# Fitting a nanobody to a Pseudomonas antidote protein

How do you cover oily side chains when charged ones sit right beside them? That is the problem posed by the addiction module antidote protein from Pseudomonas, whose helices and N-terminal loop mix methionines and aromatic rings with acidic and basic groups.

Target sequence: MPELLMPYDPAHAMTDPQAVAIFLTDALQTGDAGYLGKVLGMAAHAKGIGVIAEETGLTHDQLEGFFSSDNTLRLDALLVIVHALGVKLTVCPIDSDEPACSSEVPG

Starting nanobody: QVQLVESGGGLVQAGGSLRLSCAASGFTGILIAMGWYRQAPGKEREFVAAILVPSGRTYYADSVKGRFTISRDNAKNTVYLQMNSLKPEDTAVYYCAVLVLILGRPPTAEDYWGQGTQVTVSS

In silico complex, binder last:
Amino acid sequence: MPELLMPYDPAHAMTDPQAVAIFLTDALQTGDAGYLGKVLGMAAHAKGIGVIAEETGLTHDQLEGFFSSDNTLRLDALLVIVHALGVKLTVCPIDSDEPACSSEVPG
Amino acid sequence: QVQLVESGGGLVQAGGSLRLSCAASGFTGILIAMGWYRQAPGKEREFVAAILVPSGRTYYADSVKGRFTISRDNAKNTVYLQMNSLKPEDTAVYYCAVLVLILGRPPTAEDYWGQGTQVTVSS
Repeated sequence: MPELLMPYDPAHAMTDPQAVAIFLTDALQTGDAGYLGKVLGMAAHAKGIGVIAEETGLTHDQLEGFFSSDNTLRLDALLVIVHALGVKLTVCPIDSDEPACSSEVPG
Repeated sequence: QVQLVESGGGLVQAGGSLRLSCAASGFTGILIAMGWYRQAPGKEREFVAAILVPSGRTYYADSVKGRFTISRDNAKNTVYLQMNSLKPEDTAVYYCAVLVLILGRPPTAEDYWGQGTQVTVSS
């Protein structure tokens, strides 16, 4: 499916990596680390906290601490969590209008 | 209590236009997305368009691209769907939907749906 399509059931979308990438990208644009942590928490719990813990090597308590952070996030934890969610981080020039600035191949 | 108030549906000839609106209120948490889905008789509900609340970025089903425009009033938690160049195939009940991040341990996503508004496009 093209990454531009929203899923039929938006709450269940948090298990679909393409939808996770959309919401995560939007959260990153806010510059709000607490909000980003909460969005990651939504996605992690939809996939299963046990699955995320196994794939990241983080304990349940470490994950919950990460998702509950008010305004700081550890970068190393962020990188392993997004990978476990099936997404990768990429960067674009701030003044870019291109949706395809992500390196994702159109589907 | 969450309320989604939809308006703007009706009967229109092919090639015509309609504008749907949906006002969301009463939710607890952070509004992440607003959108429109539709269901024609005997078919599954399908995605039409969505707007992400923080960024304003929009998404459309391929079947409506170039004809439909979603927009939002930032001050009112109200989403609009401008539907131009309507076709008989667009006949459906159109549902407003919103996605809310519920703060808690764990944070969760909840979706809320309107009751639907009928759009009928005659030949």

Every structure and effect on binding here comes from computation rather than experiment. Each trial makes one or more swaps in the reference, the best binder so far. Numbering runs sequentially along each chain, not by an antibody scheme.

## CDR3 and the neighbouring loops

Problem: Binder Asp111, in CDR3, touches target Ala11 and lies near the like-charged Asp9. What does Asp111 to Ser do to binding?

Solution: It improves predicted binding and becomes the reference. Serine meets target Pro10, while contacts elsewhere with target Met6 and Pro7 disappear. Relief of charge repulsion probably outweighs those losses.

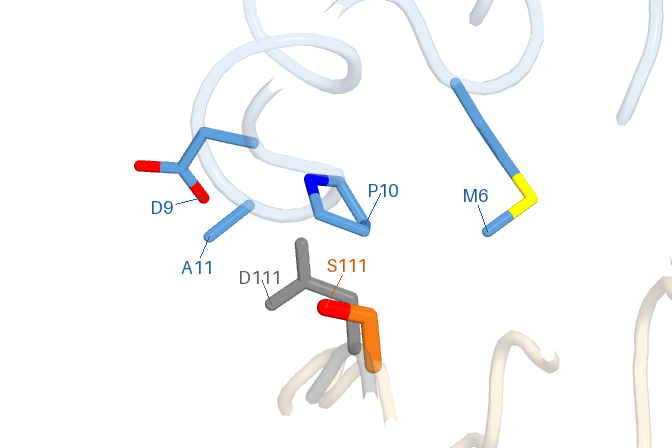
Asp111 to Ser near target Asp9, Pro10 and Ala11, with the old side chain gray, the new one orange and target residues blue. Dashes in these pictures mark polar contacts in a single prediction; the text goes by what most predictions agree on, which may be fewer bonds.

Problem: Binder Ala109 rests against target Met42. Should we expect Ala109 to Trp to keep, gain or lose binding?

Solution: It is predicted to lose binding. Tryptophan adds target Pro10 and Met14, but the binder shifts and its Leu99, Leu101 and Pro107 lose contacts. The ring may be too bulky here.

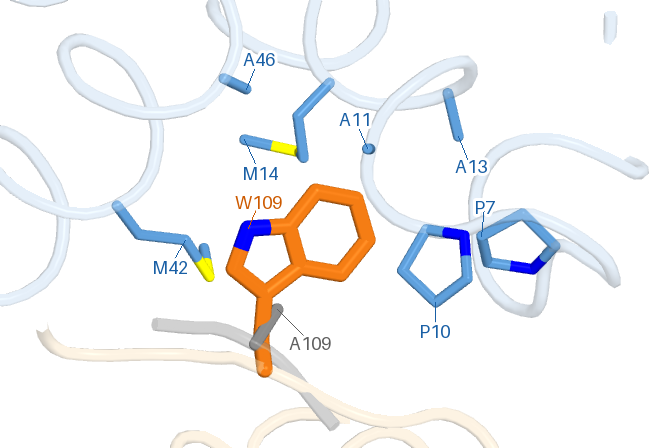
Ala109 to Trp near target Pro10, Met14 and Met42.

Problem: Ile30 in CDR1 touches target Tyr35, and Arg57 in CDR2 hydrogen-bonds to the backbone of target Asp97. Is Ile30 to Phe with Arg57 to Ile likely to harm binding?

Solution: Yes, harm is predicted. Phenylalanine keeps the same partner, while isoleucine loses the hydrogen bond and only grazes target Gln29. Binder Thr108 also leaves target His45. Neither swap can be blamed alone.

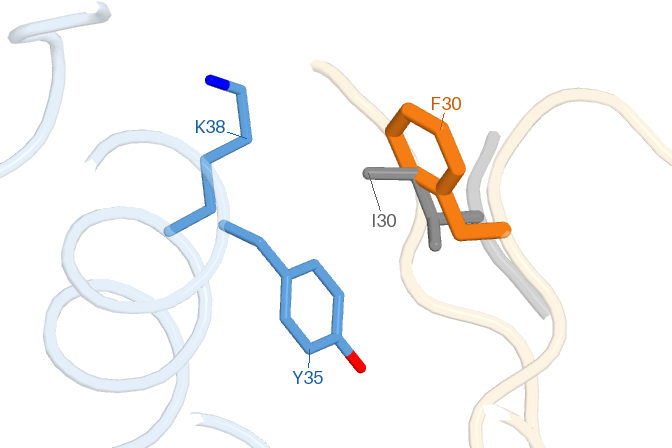
Ile30 to Phe beside target Tyr35 and Lys38.

Problem: Binder Thr108 leans on target His45. Does Thr108 to Ser bind better or worse than the reference?

Solution: Neither; predicted binding is about equal, so threonine stays. Serine holds the contact, suggesting that threonine's methyl group adds little.

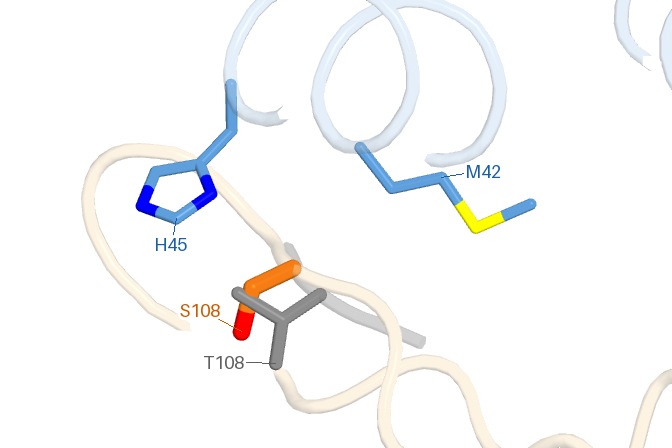
Thr108 to Ser beside target Met42 and His45.

Problem: Pro54 in CDR2 touches target Asp26, Thr30 and Tyr35, while Leu99 in CDR3 spans target Pro10 and Phe23. How does Pro54 to Ile with Leu99 to Val affect binding?

Solution: The pair impairs predicted binding. Isoleucine loses target Asp26, and valine trades target Phe23 for Ala11. Valine may be too short, though either swap could be responsible.

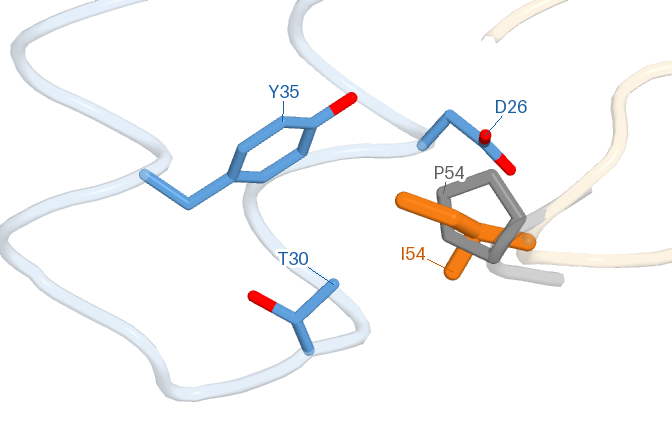
Pro54 to Ile among target Asp26, Thr30 and Tyr35.

Problem: Binder Ser111 sits against target Pro10. Would Ser111 to Leu keep, gain or lose binding?

Solution: A loss is expected. Leucine touches the same proline, so the contacts do not explain it. A small polar group may better suit the surroundings of target Asp9.

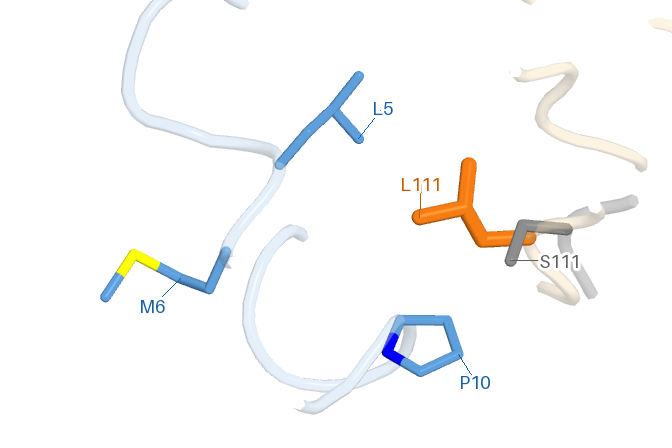
Ser111 to Leu near target Leu5, Met6 and Pro10.

## The hydrophobic centre and its rim

Problem: Tyr59 in CDR2 touches target Ile22, and Leu101 in CDR3 lies along target Lys38, Val39 and Met42. Is Tyr59 to Phe with Leu101 to Met likely to be harmful?

Solution: No, the prediction is neutral, and the reference stands. Phenylalanine adds target Leu5 and methionine adds target Tyr35, while binder Ala109 loses target Met42. Both swaps preserve hydrophobic bulk, which may explain the tolerance.

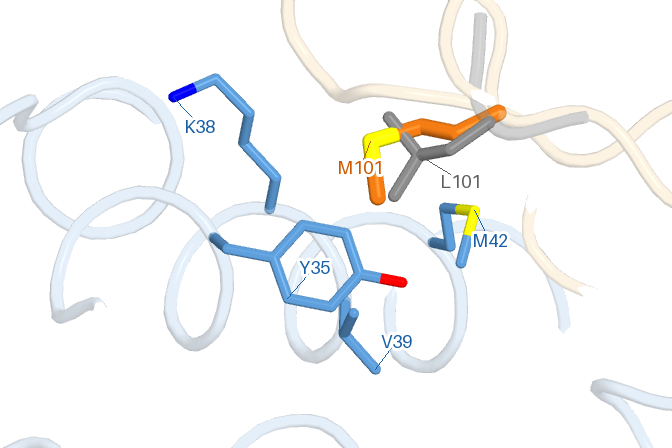
Leu101 to Met against target Tyr35, Lys38, Val39 and Met42.

Problem: Binder Leu99 bridges target Pro10 and Phe23. Does Leu99 to Ser leave binding better or worse?

Solution: Far worse, by prediction, and the binder cannot be placed reliably. Small, polar serine probably leaves a gap between these nonpolar rings.

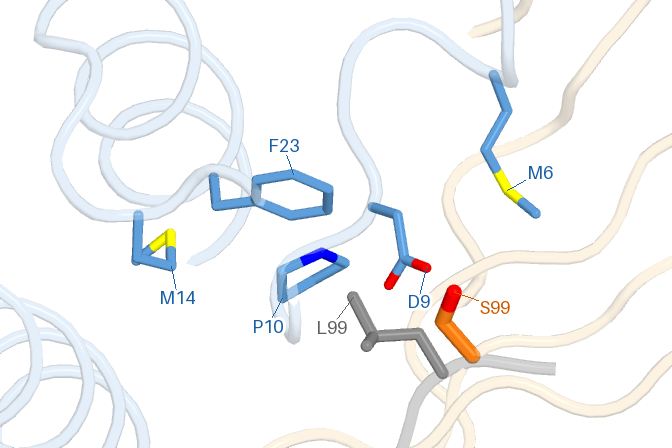
Leu99 to Ser with target Pro10, Met14 and Phe23.

Problem: Take the same leucine between target Pro10 and Phe23. What does Leu99 to Arg do?

Solution: It severely impairs predicted binding, again with no trustworthy arrangement of the complex. Arginine has ample length, but burying its charge in an oily patch is presumably costly.

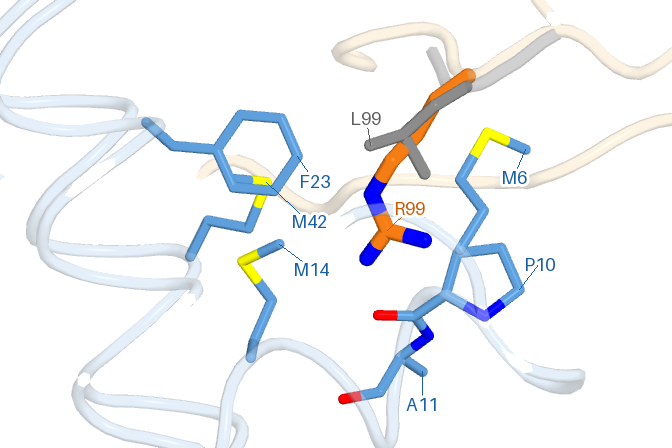
Leu99 to Arg, laid onto the earlier design's pose, near target Pro10, Phe23 and Met42.

Problem: Ile32 in CDR1 touches target Phe23 and Met42, sharing the former with binder Leu99. Would Ile32 to Gln with Leu99 to Thr keep, gain or lose binding?

Solution: A large loss is predicted, with the binder's position uncertain. Both swaps bring polar groups to a hydrophobic surface, a plausible cause, although their effects cannot be separated.

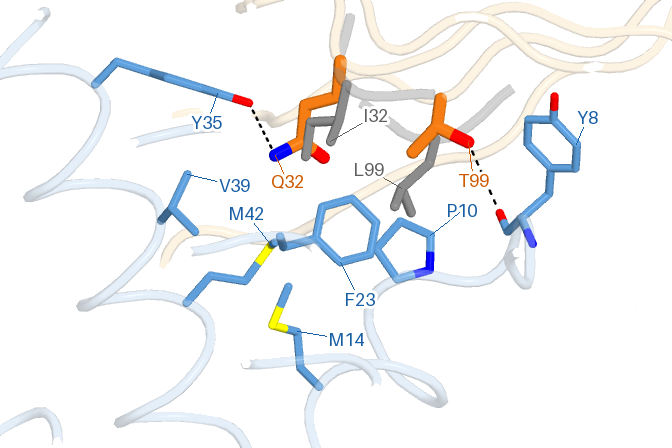
Leu99 to Thr and Ile32 to Gln with target Pro10, Phe23 and Met42.

Problem: Binder Pro54 nestles among target Asp26, Thr30 and Tyr35. Is Pro54 to His likely to hurt?

Solution: Yes, predicted binding falls sharply. Like isoleucine, histidine keeps target Thr30 and Tyr35 but loses Asp26. Proline's compact ring may fit best while also stiffening CDR2.

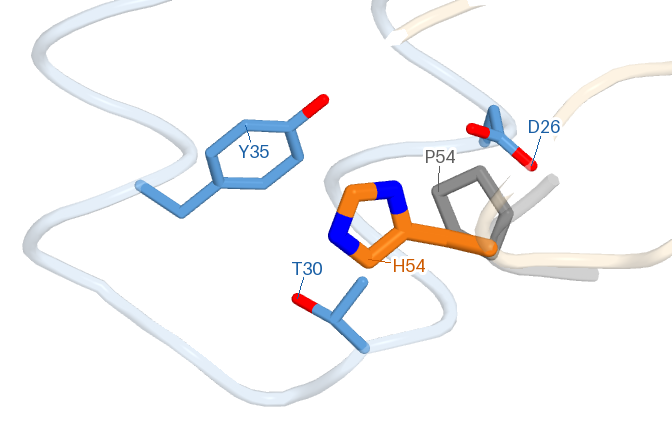
Pro54 to His among target Asp26, Thr30 and Tyr35.

## Around target His45

Problem: Binder Thr108 contacts target His45. Is Thr108 to Asn better or worse than the reference?

Solution: Worse, as modelled. Asparagine keeps that contact and binder Phe47 gains target Met6, so the contacts offer no clear explanation.

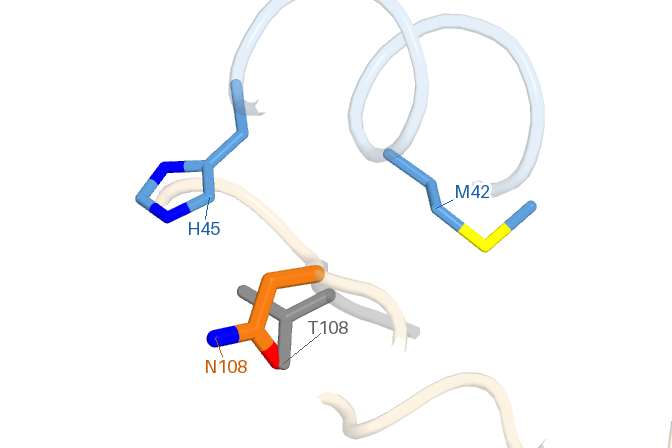
Thr108 to Asn beside target Met42 and His45.

Problem: Binder Ile32 touches target Phe23 and Met42, and Pro106 in CDR3 touches target His45. What does Ile32 to Val with Pro106 to Phe do?

Solution: The pair improves predicted binding, and both swaps enter the reference. Valine keeps the same partners, while phenylalanine reaches target Ile49, His60, Leu63, Glu64 and Phe67. Binder Arg105 gains a salt bridge to target Asp61. The newly covered helical surface probably helps, though this trial isolates neither swap.

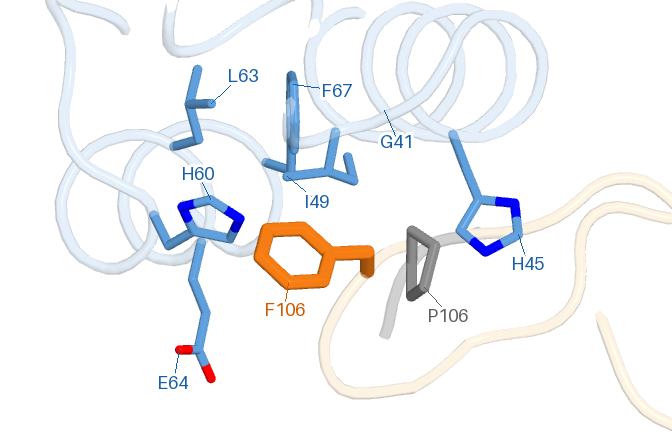
Pro106 to Phe among target His45, Ile49, His60, Leu63, Glu64 and Phe67.

Problem: Binder Phe106 now covers that patch, including target Leu63 and Phe67. Should Phe106 to Thr keep, gain or lose binding?

Solution: It is expected to lose binding. Threonine reaches only target His45 and Ile49, and binder Arg105 loses its salt bridge. With binder Val32 unchanged, this supports a contribution from the aromatic ring itself.

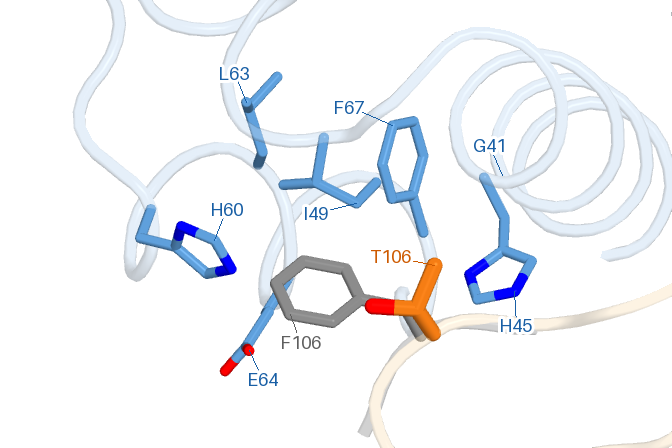
Phe106 to Thr with target His45, Ile49, Leu63 and Phe67.

## Along the target's N-terminal stretch

Problem: Binder Tyr59 touches target Ile22. Binder Ser111 touches target Pro10 and now hydrogen-bonds to target Asp9 and the Ala11 backbone. Is Tyr59 to Ala with Ser111 to Tyr likely to be harmful?

Solution: Yes, predicted binding weakens. Alanine meets target Pro2 and Leu5 instead, while the new tyrosine lies against target Met6, Pro7 and Pro10 without serine's hydrogen bonds. Losing those bonds may matter, but so may removing the CDR2 ring.

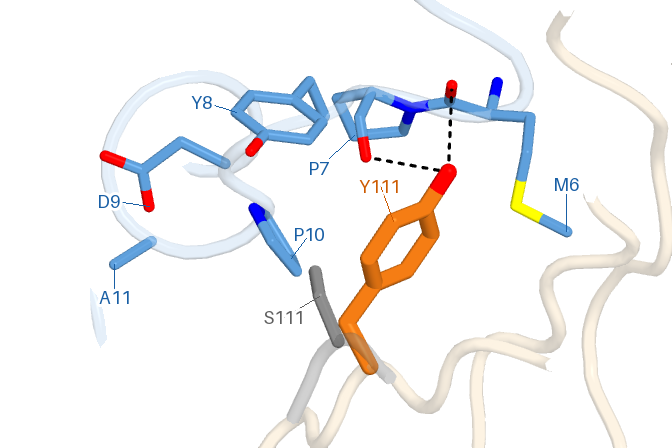
Ser111 to Tyr along target Met6 through Ala11.

Problem: Binder Pro107 fits against target Lys38, Gly41, Met42 and Phe67, while binder Glu110 just brushes target Ala11. Does Pro107 to Tyr with Glu110 to Gln leave binding better or worse?

Solution: Far worse, in the prediction. The binder repositions, with tyrosine against target Leu5, Met6 and Pro7, glutamine skimming target Glu3, and the salt bridge from binder Arg105 gone. Tyrosine may not fit where proline hugged the helix, though neither swap is tested alone.

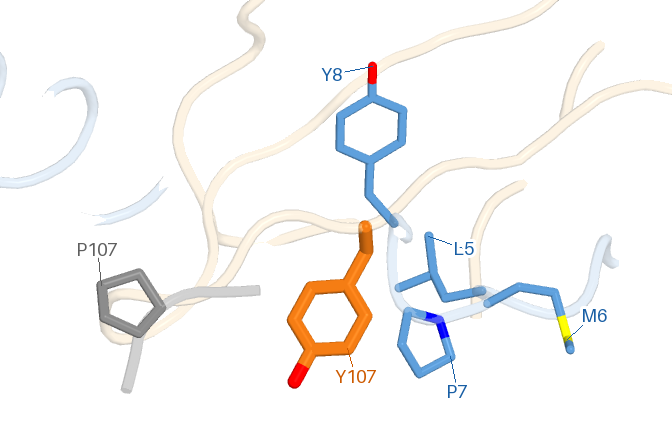
Pro107 to Tyr near target Leu5 through Tyr8, with the old binder laid onto the new pose.

## The whole interface

The best design carries Asp111 to Ser, Ile32 to Val and Pro106 to Phe. Its predicted binding is far better than the starting nanobody's, with moderate confidence in the modelled interface.

Final sequence: QVQLVESGGGLVQAGGSLRLSCAASGFTGILVAMGWYRQAPGKEREFVAAILVPSGRTYYADSVKGRFTISRDNAKNTVYLQMNSLKPEDTAVYYCAVLVLILGRFPTAESYWGQGTQVTVSS

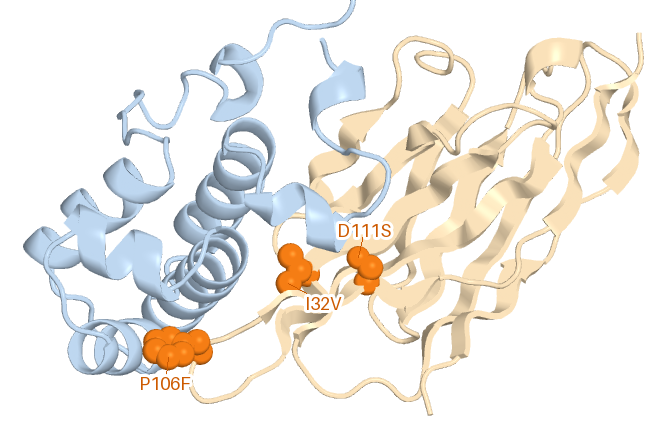
The final complex, with the target pale blue, the binder pale orange and side chains that differ from the start as orange spheres.

The predictions favor a hydrophobic centre, with binder Val32, Leu99 and Leu101 covering target Pro10, Phe23, Val39 and Met42. Position 99 does best with leucine, and serine or arginine there is very costly. Around this centre, they favor an aromatic ring at binder position 106 reaching target Leu63 and Phe67, with Arg105 beside it pairing with target Asp61 and Glu64. Small hydroxyl side chains suit binder positions 108 and 111, and compact prolines appear to suit 54 and 107.

They disfavor polar groups in the centre, a negative charge beside target Asp9, and bulky side chains at binder positions 109 and 111.